# A nanobody against a bacteriophage CI repressor N-terminal domain-containing protein

The nanobody covers a largely helical surface, edged by loops, on a bacteriophage CI repressor N-terminal domain-containing protein from Alphaproteobacteria. Aromatic and aliphatic side chains lie there among polar and acidic ones. All structures and binding outcomes here come from computation, and none has been measured.

Target sequence: MVKRDISASNSSSTIVTIDDLAAHFGVSRSTVKNWYHRDGVIRPCIAIGNVVRFDLAECEQRLLARSRKSHKSAE

Starting nanobody: QVQLQESGGGLVQPGGSLRLSCAASGSIISKHNNGWYRQDPGKGRELVALINPGGSIYYAGSVKGRFTISRDNAKNTVYLEMSSLKPEDTAVYYCNAYRFSDEGGLNLFWGQGTQVTVSS

Residues are numbered sequentially along each chain, without an antibody numbering scheme. Every mutation is in the nanobody, and each step is compared with the template, the best design up to that point.

## CDR3 on the target's helices

In step 1, predicted binding after Phe100 to Leu is on par with that of the template, which stays unchanged. Phe100, in CDR3, rests against the target's Phe25, Trp35 and Leu63. Leucine keeps Phe25 and Trp35 but lets go of Leu63, and a shift in pose brings nanobody Tyr58 against target Leu56. This hydrophobic patch apparently accepts an aliphatic partner too.

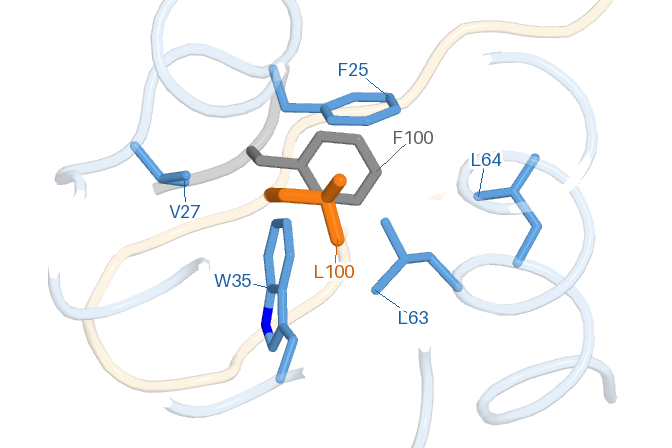
Phe100 to Leu beside target Phe25, Trp35 and Leu63, with the old side chain gray, the new one orange and target residues blue. Only one of the repeated predictions is pictured each time, with dashes for its possible hydrogen bonds; the discussion ignores those that don't recur across predictions.

With Tyr98 to Gln in place in step 2, modelled binding is far weaker than for the template. Tyr98, also in CDR3, lies against the target's Phe25, Glu60 and Leu64 and hydrogen-bonds to Glu60. The variant has no reliable pose. Glutamine can donate a hydrogen bond, but probably lacks the reach and nonpolar surface needed here.

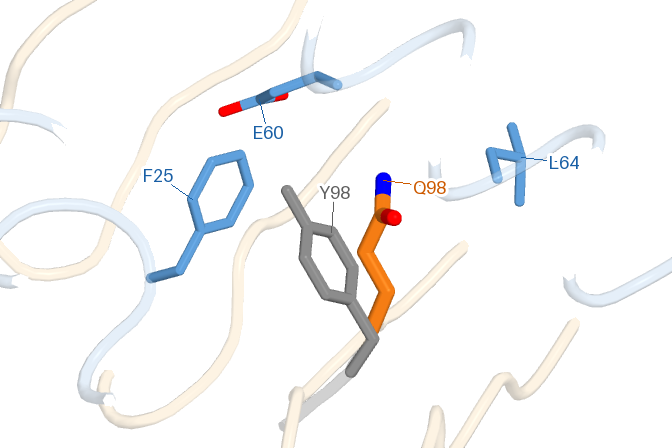
Tyr98 to Gln with target Phe25, Glu60 and Leu64.

Step 3 combines Tyr98 to His, Asp102 to Asn and Leu106 to Tyr, a set predicted to be strongly detrimental. In the template, Asp102 contacts the target's Val27 and Ser28 and hydrogen-bonds to Ser28 and Thr31, while Leu106 lies on target Leu64 and Ser67. Three CDR3 contact points change together and no dependable complex emerges, so the loss cannot be apportioned.

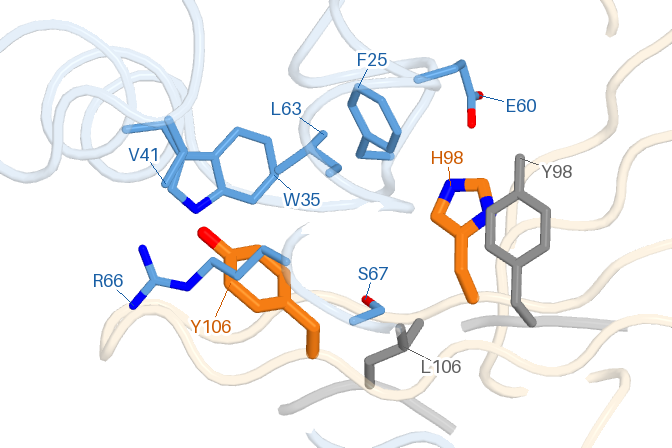
Leu106 to Tyr and Tyr98 to His, with target residues including Phe25, Glu60, Leu63 and Ser67.

In step 4, the Tyr98 to Leu variant behaves in the model as a compromised binder. Its placement is uncertain. Leucine is hydrophobic, but it is shorter than tyrosine and cannot hydrogen-bond to target Glu60, which may account for the decline.

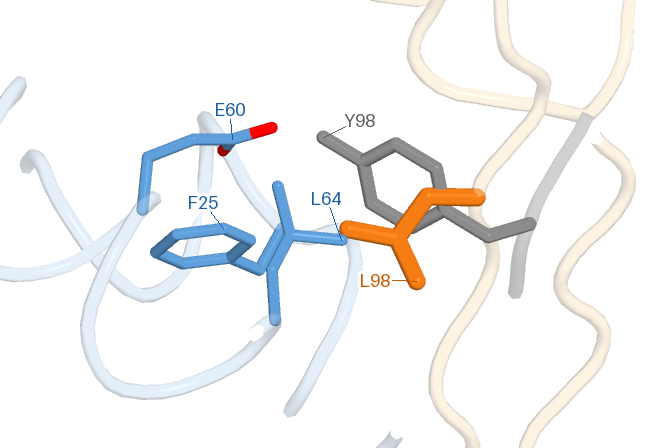
Tyr98 to Leu with target Phe25, Glu60 and Leu64.

## CDR2 at the target's His24

In step 5, computed binding after Asn52 to Asp matches that of the template, and the mutation is not retained. Asn52, in CDR2, sits against target His24. Aspartate preserves that contact and adds a hydrogen bond to the histidine. The cost of stripping water from a carboxylate may offset the new bond.

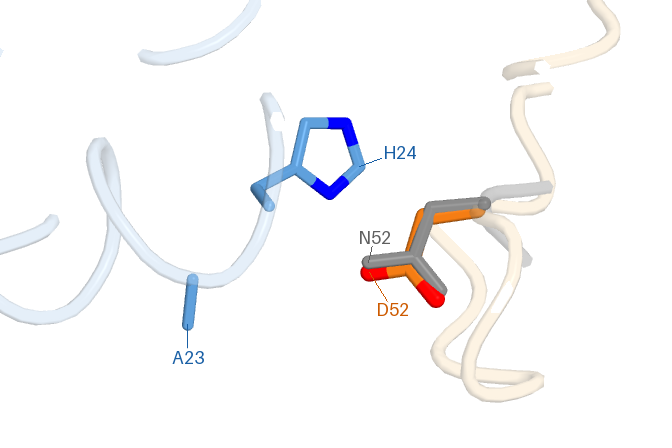
Asn52 to Asp beside target Ala23 and His24.

## CDR3 and the neighboring CDR2 positions

With Phe100 to Asn in step 6, binding is expected to be much weaker than for the template. The model cannot place this variant with confidence. A small polar amide is presumably a poor cover for the target's Phe25, Trp35 and Leu63, where phenylalanine supplies a broad nonpolar face.

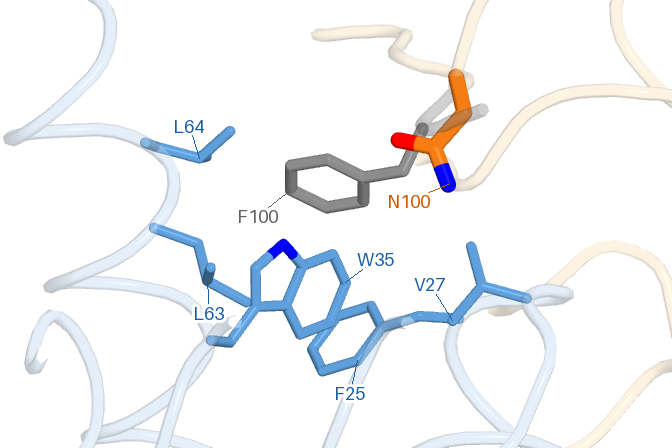
Phe100 to Asn, laid onto the earlier design's pose, with target Phe25, Trp35 and Leu63.

In step 7, Tyr98 to Phe is predicted to be detrimental to binding. The ring remains and only the hydroxyl is removed, yet the pose becomes unreliable. This suggests that the hydrogen bond to target Glu60 matters in its own right. Phenylalanine and leucine both cost less than glutamine, so nonpolar bulk probably contributes as well.

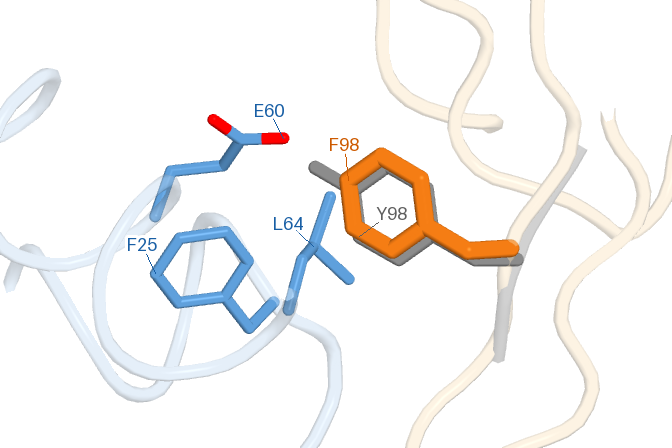
Tyr98 to Phe with target Phe25, Glu60 and Leu64.

The Gly105 to Asp variant of step 8 is modelled as equivalent to the template and is not carried forward. Neither residue at this CDR3 position makes lasting contact with the target. The pose nevertheless moves: nanobody Tyr58 gains target Leu56 and Phe100 gains target Val27, while Asp102 loses its contact with Val27 and its hydrogen bonds to target Ser28. These changes may roughly cancel.

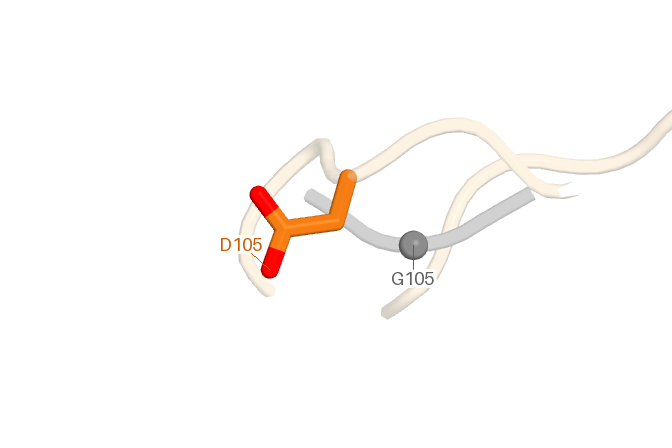
Gly105 to Asp, with no target residue near enough to be drawn.

In step 9, predicted binding after Tyr58 to Val, Tyr98 to Phe and Asp102 to Glu is far worse than that of the template. No credible pose results. Valine shrinks the CDR2 side chain that rests on target Ala57, and glutamate lengthens the one that bonds to target Ser28 and Thr31. The drop exceeds that for Phe98 alone, suggesting an added cost from one or both of the other mutations.

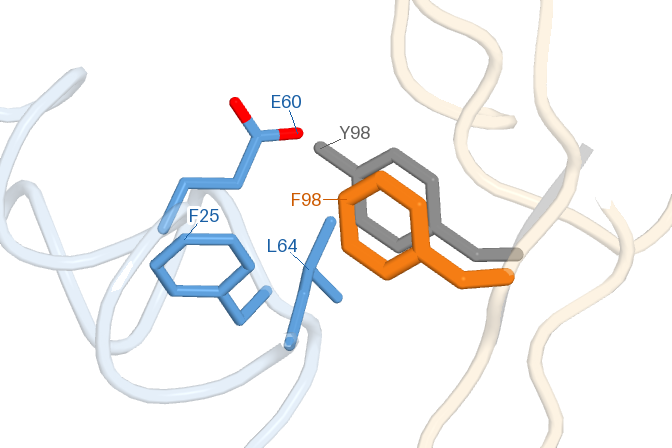
Tyr98 to Phe in the triple variant, with target Phe25, Glu60 and Leu64.

With Ser56 to Val, Tyr98 to Leu and Asp102 to Val in step 10, computed binding is far weaker than for the template. The complex is again unresolved. Nanobody Ser56, in CDR2, has no persistent target contact to lose, whereas valine at 102 cannot reproduce the aspartate's side-chain hydrogen bonds. That could explain a larger loss than with Leu98 alone, although no variant isolates it.

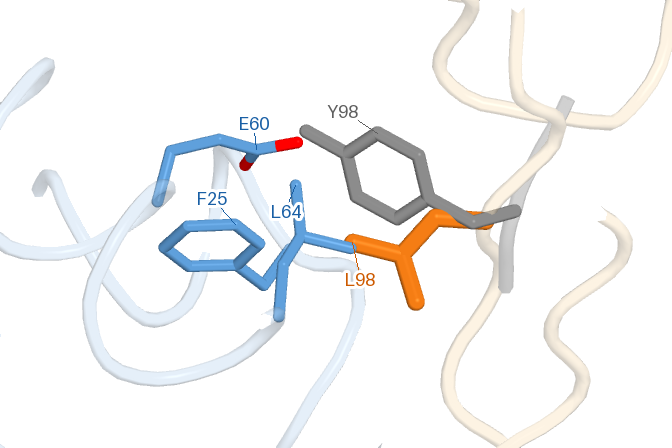
Tyr98 to Leu in the triple variant, with target Phe25, Glu60 and Leu64.

## CDR1 at the target's His24 and Phe25

In step 11, Asn33 to Leu is predicted to be beneficial, and the variant becomes the template. Asn33, in CDR1, hydrogen-bonds to the backbone of target His24. Leucine instead nestles against His24 and Phe25, plausibly extending the nonpolar cover that nanobody Tyr98 and Phe100 give to Phe25. As the pose adjusts, nanobody Tyr58 reaches target Leu56, and Asp102 gives up its contacts with target Val27 and its hydrogen bonds to Ser28.

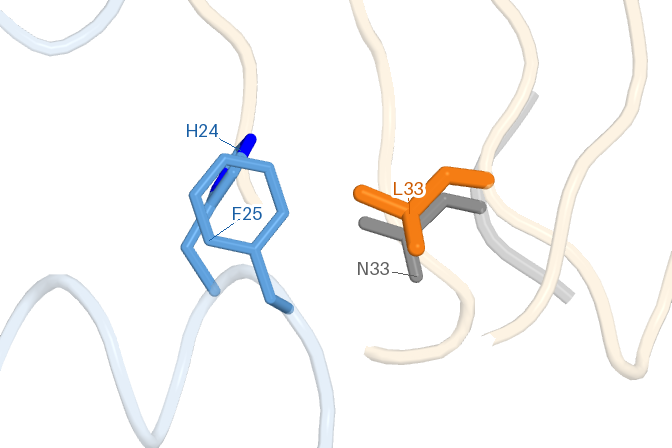
Asn33 to Leu beside target His24 and Phe25.

## Along the CDR3 loop

In step 12, the Leu106 to Arg variant behaves computationally as a severely compromised binder. Leu106 lies against the target's Leu64 and Ser67, and the arginine variant has no trustworthy pose. A long cationic side chain may be ill suited to a nonpolar spot beside the target's basic C-terminal region.

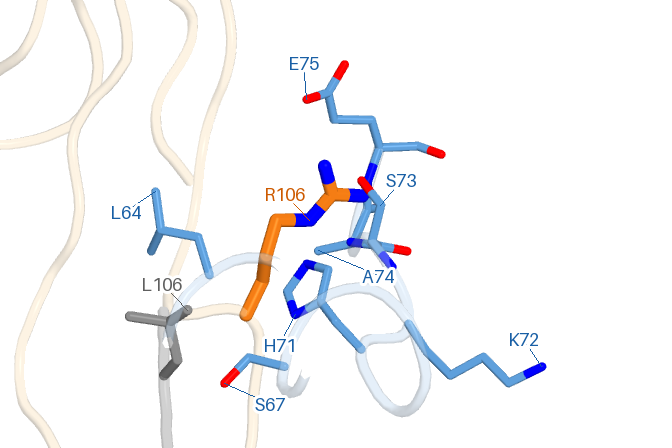
Leu106 to Arg, laid onto the earlier design's pose, with target residues including Leu64, Ser67, His71 and Lys72.

In step 13, modelled binding after Phe100 to Tyr is much worse than that of the template. Here Phe100 touches the target's Phe25, Val27, Trp35 and Leu63, and the added hydroxyl leaves the complex poorly defined. The site may have neither room nor a partner for a polar tip, unlike that of nanobody Tyr98.

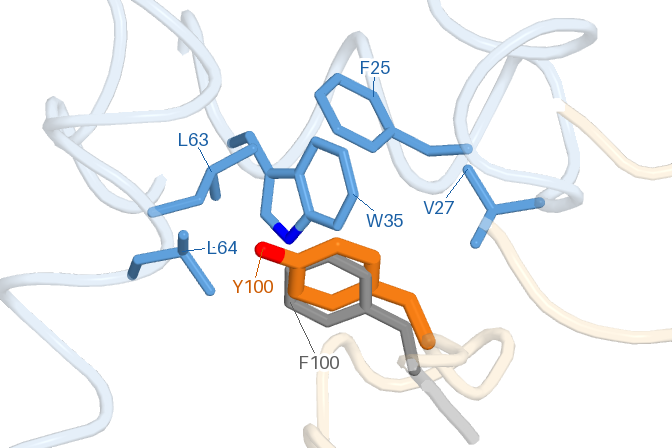
Phe100 to Tyr with target Phe25, Val27, Trp35 and Leu63.

With Ser101 to Tyr in step 14, predicted binding is stronger than for the template, and Tyr101 joins Leu33 in the new template. Serine has no stable target contact, and tyrosine only grazes target Val27, too little to explain the gain directly. Neighboring Asp102, however, recovers its contact with Val27 and its hydrogen bonds to target Ser28. The larger residue may help position the loop.

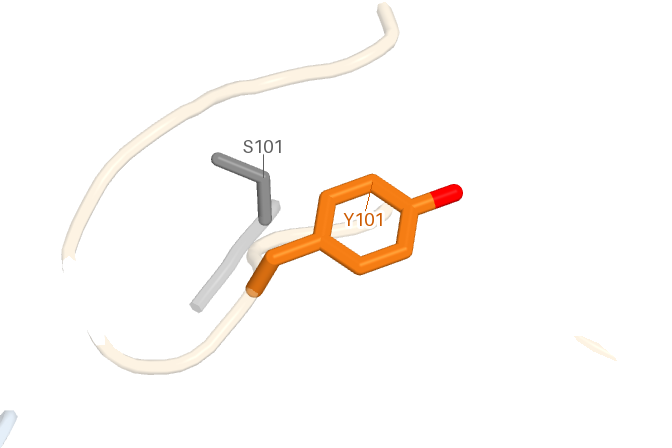
Ser101 to Tyr, with no target residue within drawing distance.

## Across the CDR loops

Step 15 combines Leu50 to Phe, Tyr58 to Arg and Leu106 to Arg, which together are computed to be detrimental. In a shifted pose, CDR2 residue 50 extends its contact from target His24 to Leu56 and Glu60. Arg58 gives up tyrosine's packing on target Thr14, Leu56 and Ala57, instead touching Ser13 and hydrogen-bonding to Thr14 and the Ser12 backbone.

Arg106 still touches target Leu64 and bonds to the backbone of Leu63, Leu64 and His71, but lies against the like-charged target Arg68. Nanobody Tyr101 gains target His71, while framework Leu47 loses target Ala57. Charge repulsion and lost nonpolar packing may outweigh the new bonds, though the individual effects are not separable.

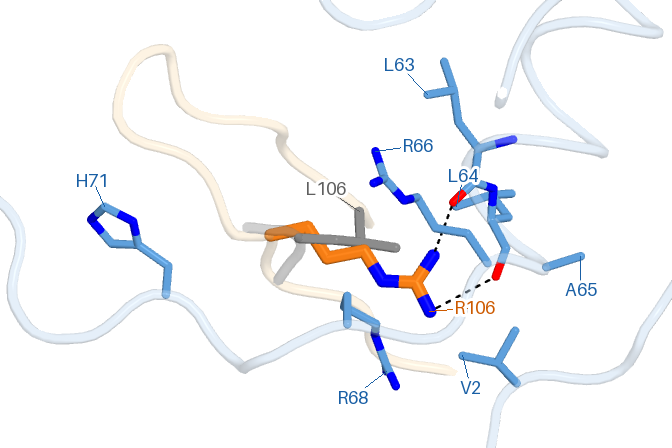
Leu106 to Arg, with the old binder laid onto the new pose, near target Leu63, Leu64, Arg68 and His71.

In step 16, the Phe100 to Ala variant is predicted to be a greatly compromised binder. No well-defined complex is obtained. A methyl group probably leaves the target's Phe25, Trp35 and Leu63 uncovered, suggesting that this position needs size as well as nonpolar character.

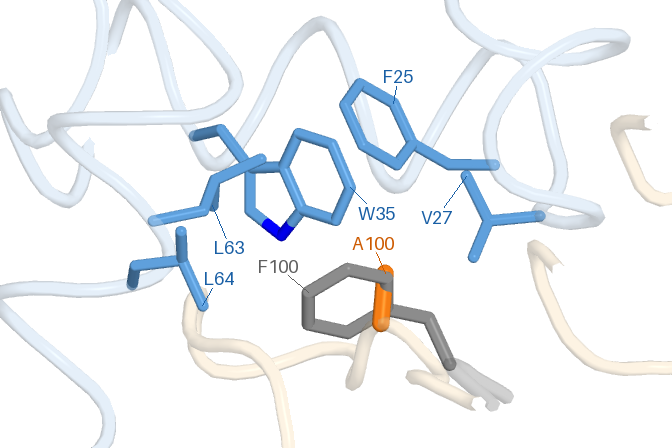
Phe100 to Ala with target Phe25, Trp35 and Leu63.

In step 17, predicted binding after His32 to Tyr, Leu50 to Asn and Phe100 to Leu is better than that of the template, and all three are kept. Residue 32, in CDR1, makes no sustained target contact before or after. Asn50 replaces leucine's packing on target His24 with hydrogen bonds to His24 and Glu60, and nanobody Leu47 gains contact with Glu60. Leu100 again holds target Phe25 and Trp35 without Leu63. Since Leu100 is neutral in step 1, the polar bridge from Asn50 is a plausible source of the gain, but it is not tested alone.

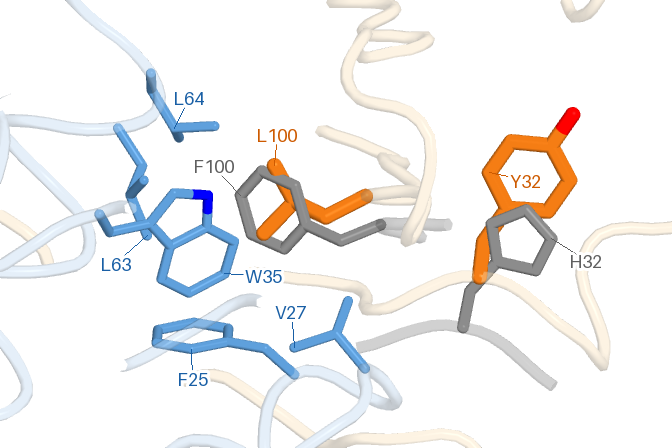
Phe100 to Leu and His32 to Tyr, with target residues including Phe25, Trp35 and Leu63.

## The resulting interface

The best design overall carries His32 to Tyr, Asn33 to Leu, Leu50 to Asn, Phe100 to Leu and Ser101 to Tyr. It has a confidently modelled interface and is predicted to bind far better than the starting nanobody.

Final nanobody: QVQLQESGGGLVQPGGSLRLSCAASGSIISKYLNGWYRQDPGKGRELVANINPGGSIYYAGSVKGRFTISRDNAKNTVYLEMSSLKPEDTAVYYCNAYRLYDEGGLNLFWGQGTQVTVSS

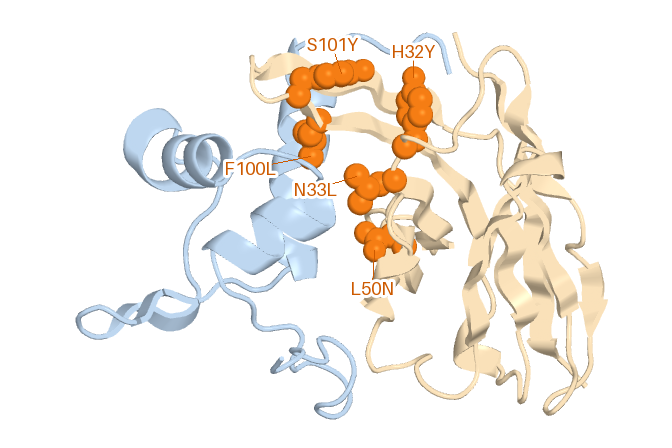
The whole final complex, with the target pale blue, the nanobody pale orange and side chains that differ from the start as orange spheres.

The predictions favor nonpolar cover over the target's Phe25 and Trp35, supplied by leucine at nanobody position 33 and phenylalanine or leucine at 100. They also favor hydrogen-bond donors around target Glu60. Tyr98 provides one while packing on target Phe25 and Leu64, and no replacement tried matches it. Framework Tyr37 and Asn50 complete this polar group, although their separate contributions are untested.

At the margins, the favored design places Leu106 on target Leu64, Tyr58 on target Leu56 and Ala57, and Asp102 at target Ser28 and Thr31, with Tyr101 possibly steadying the loop. Asn or Asp serves equally at 52. The predictions argue against replacing Tyr98, against a small or polar residue at 100, even tyrosine, and against arginine at 106 near the target's basic tail.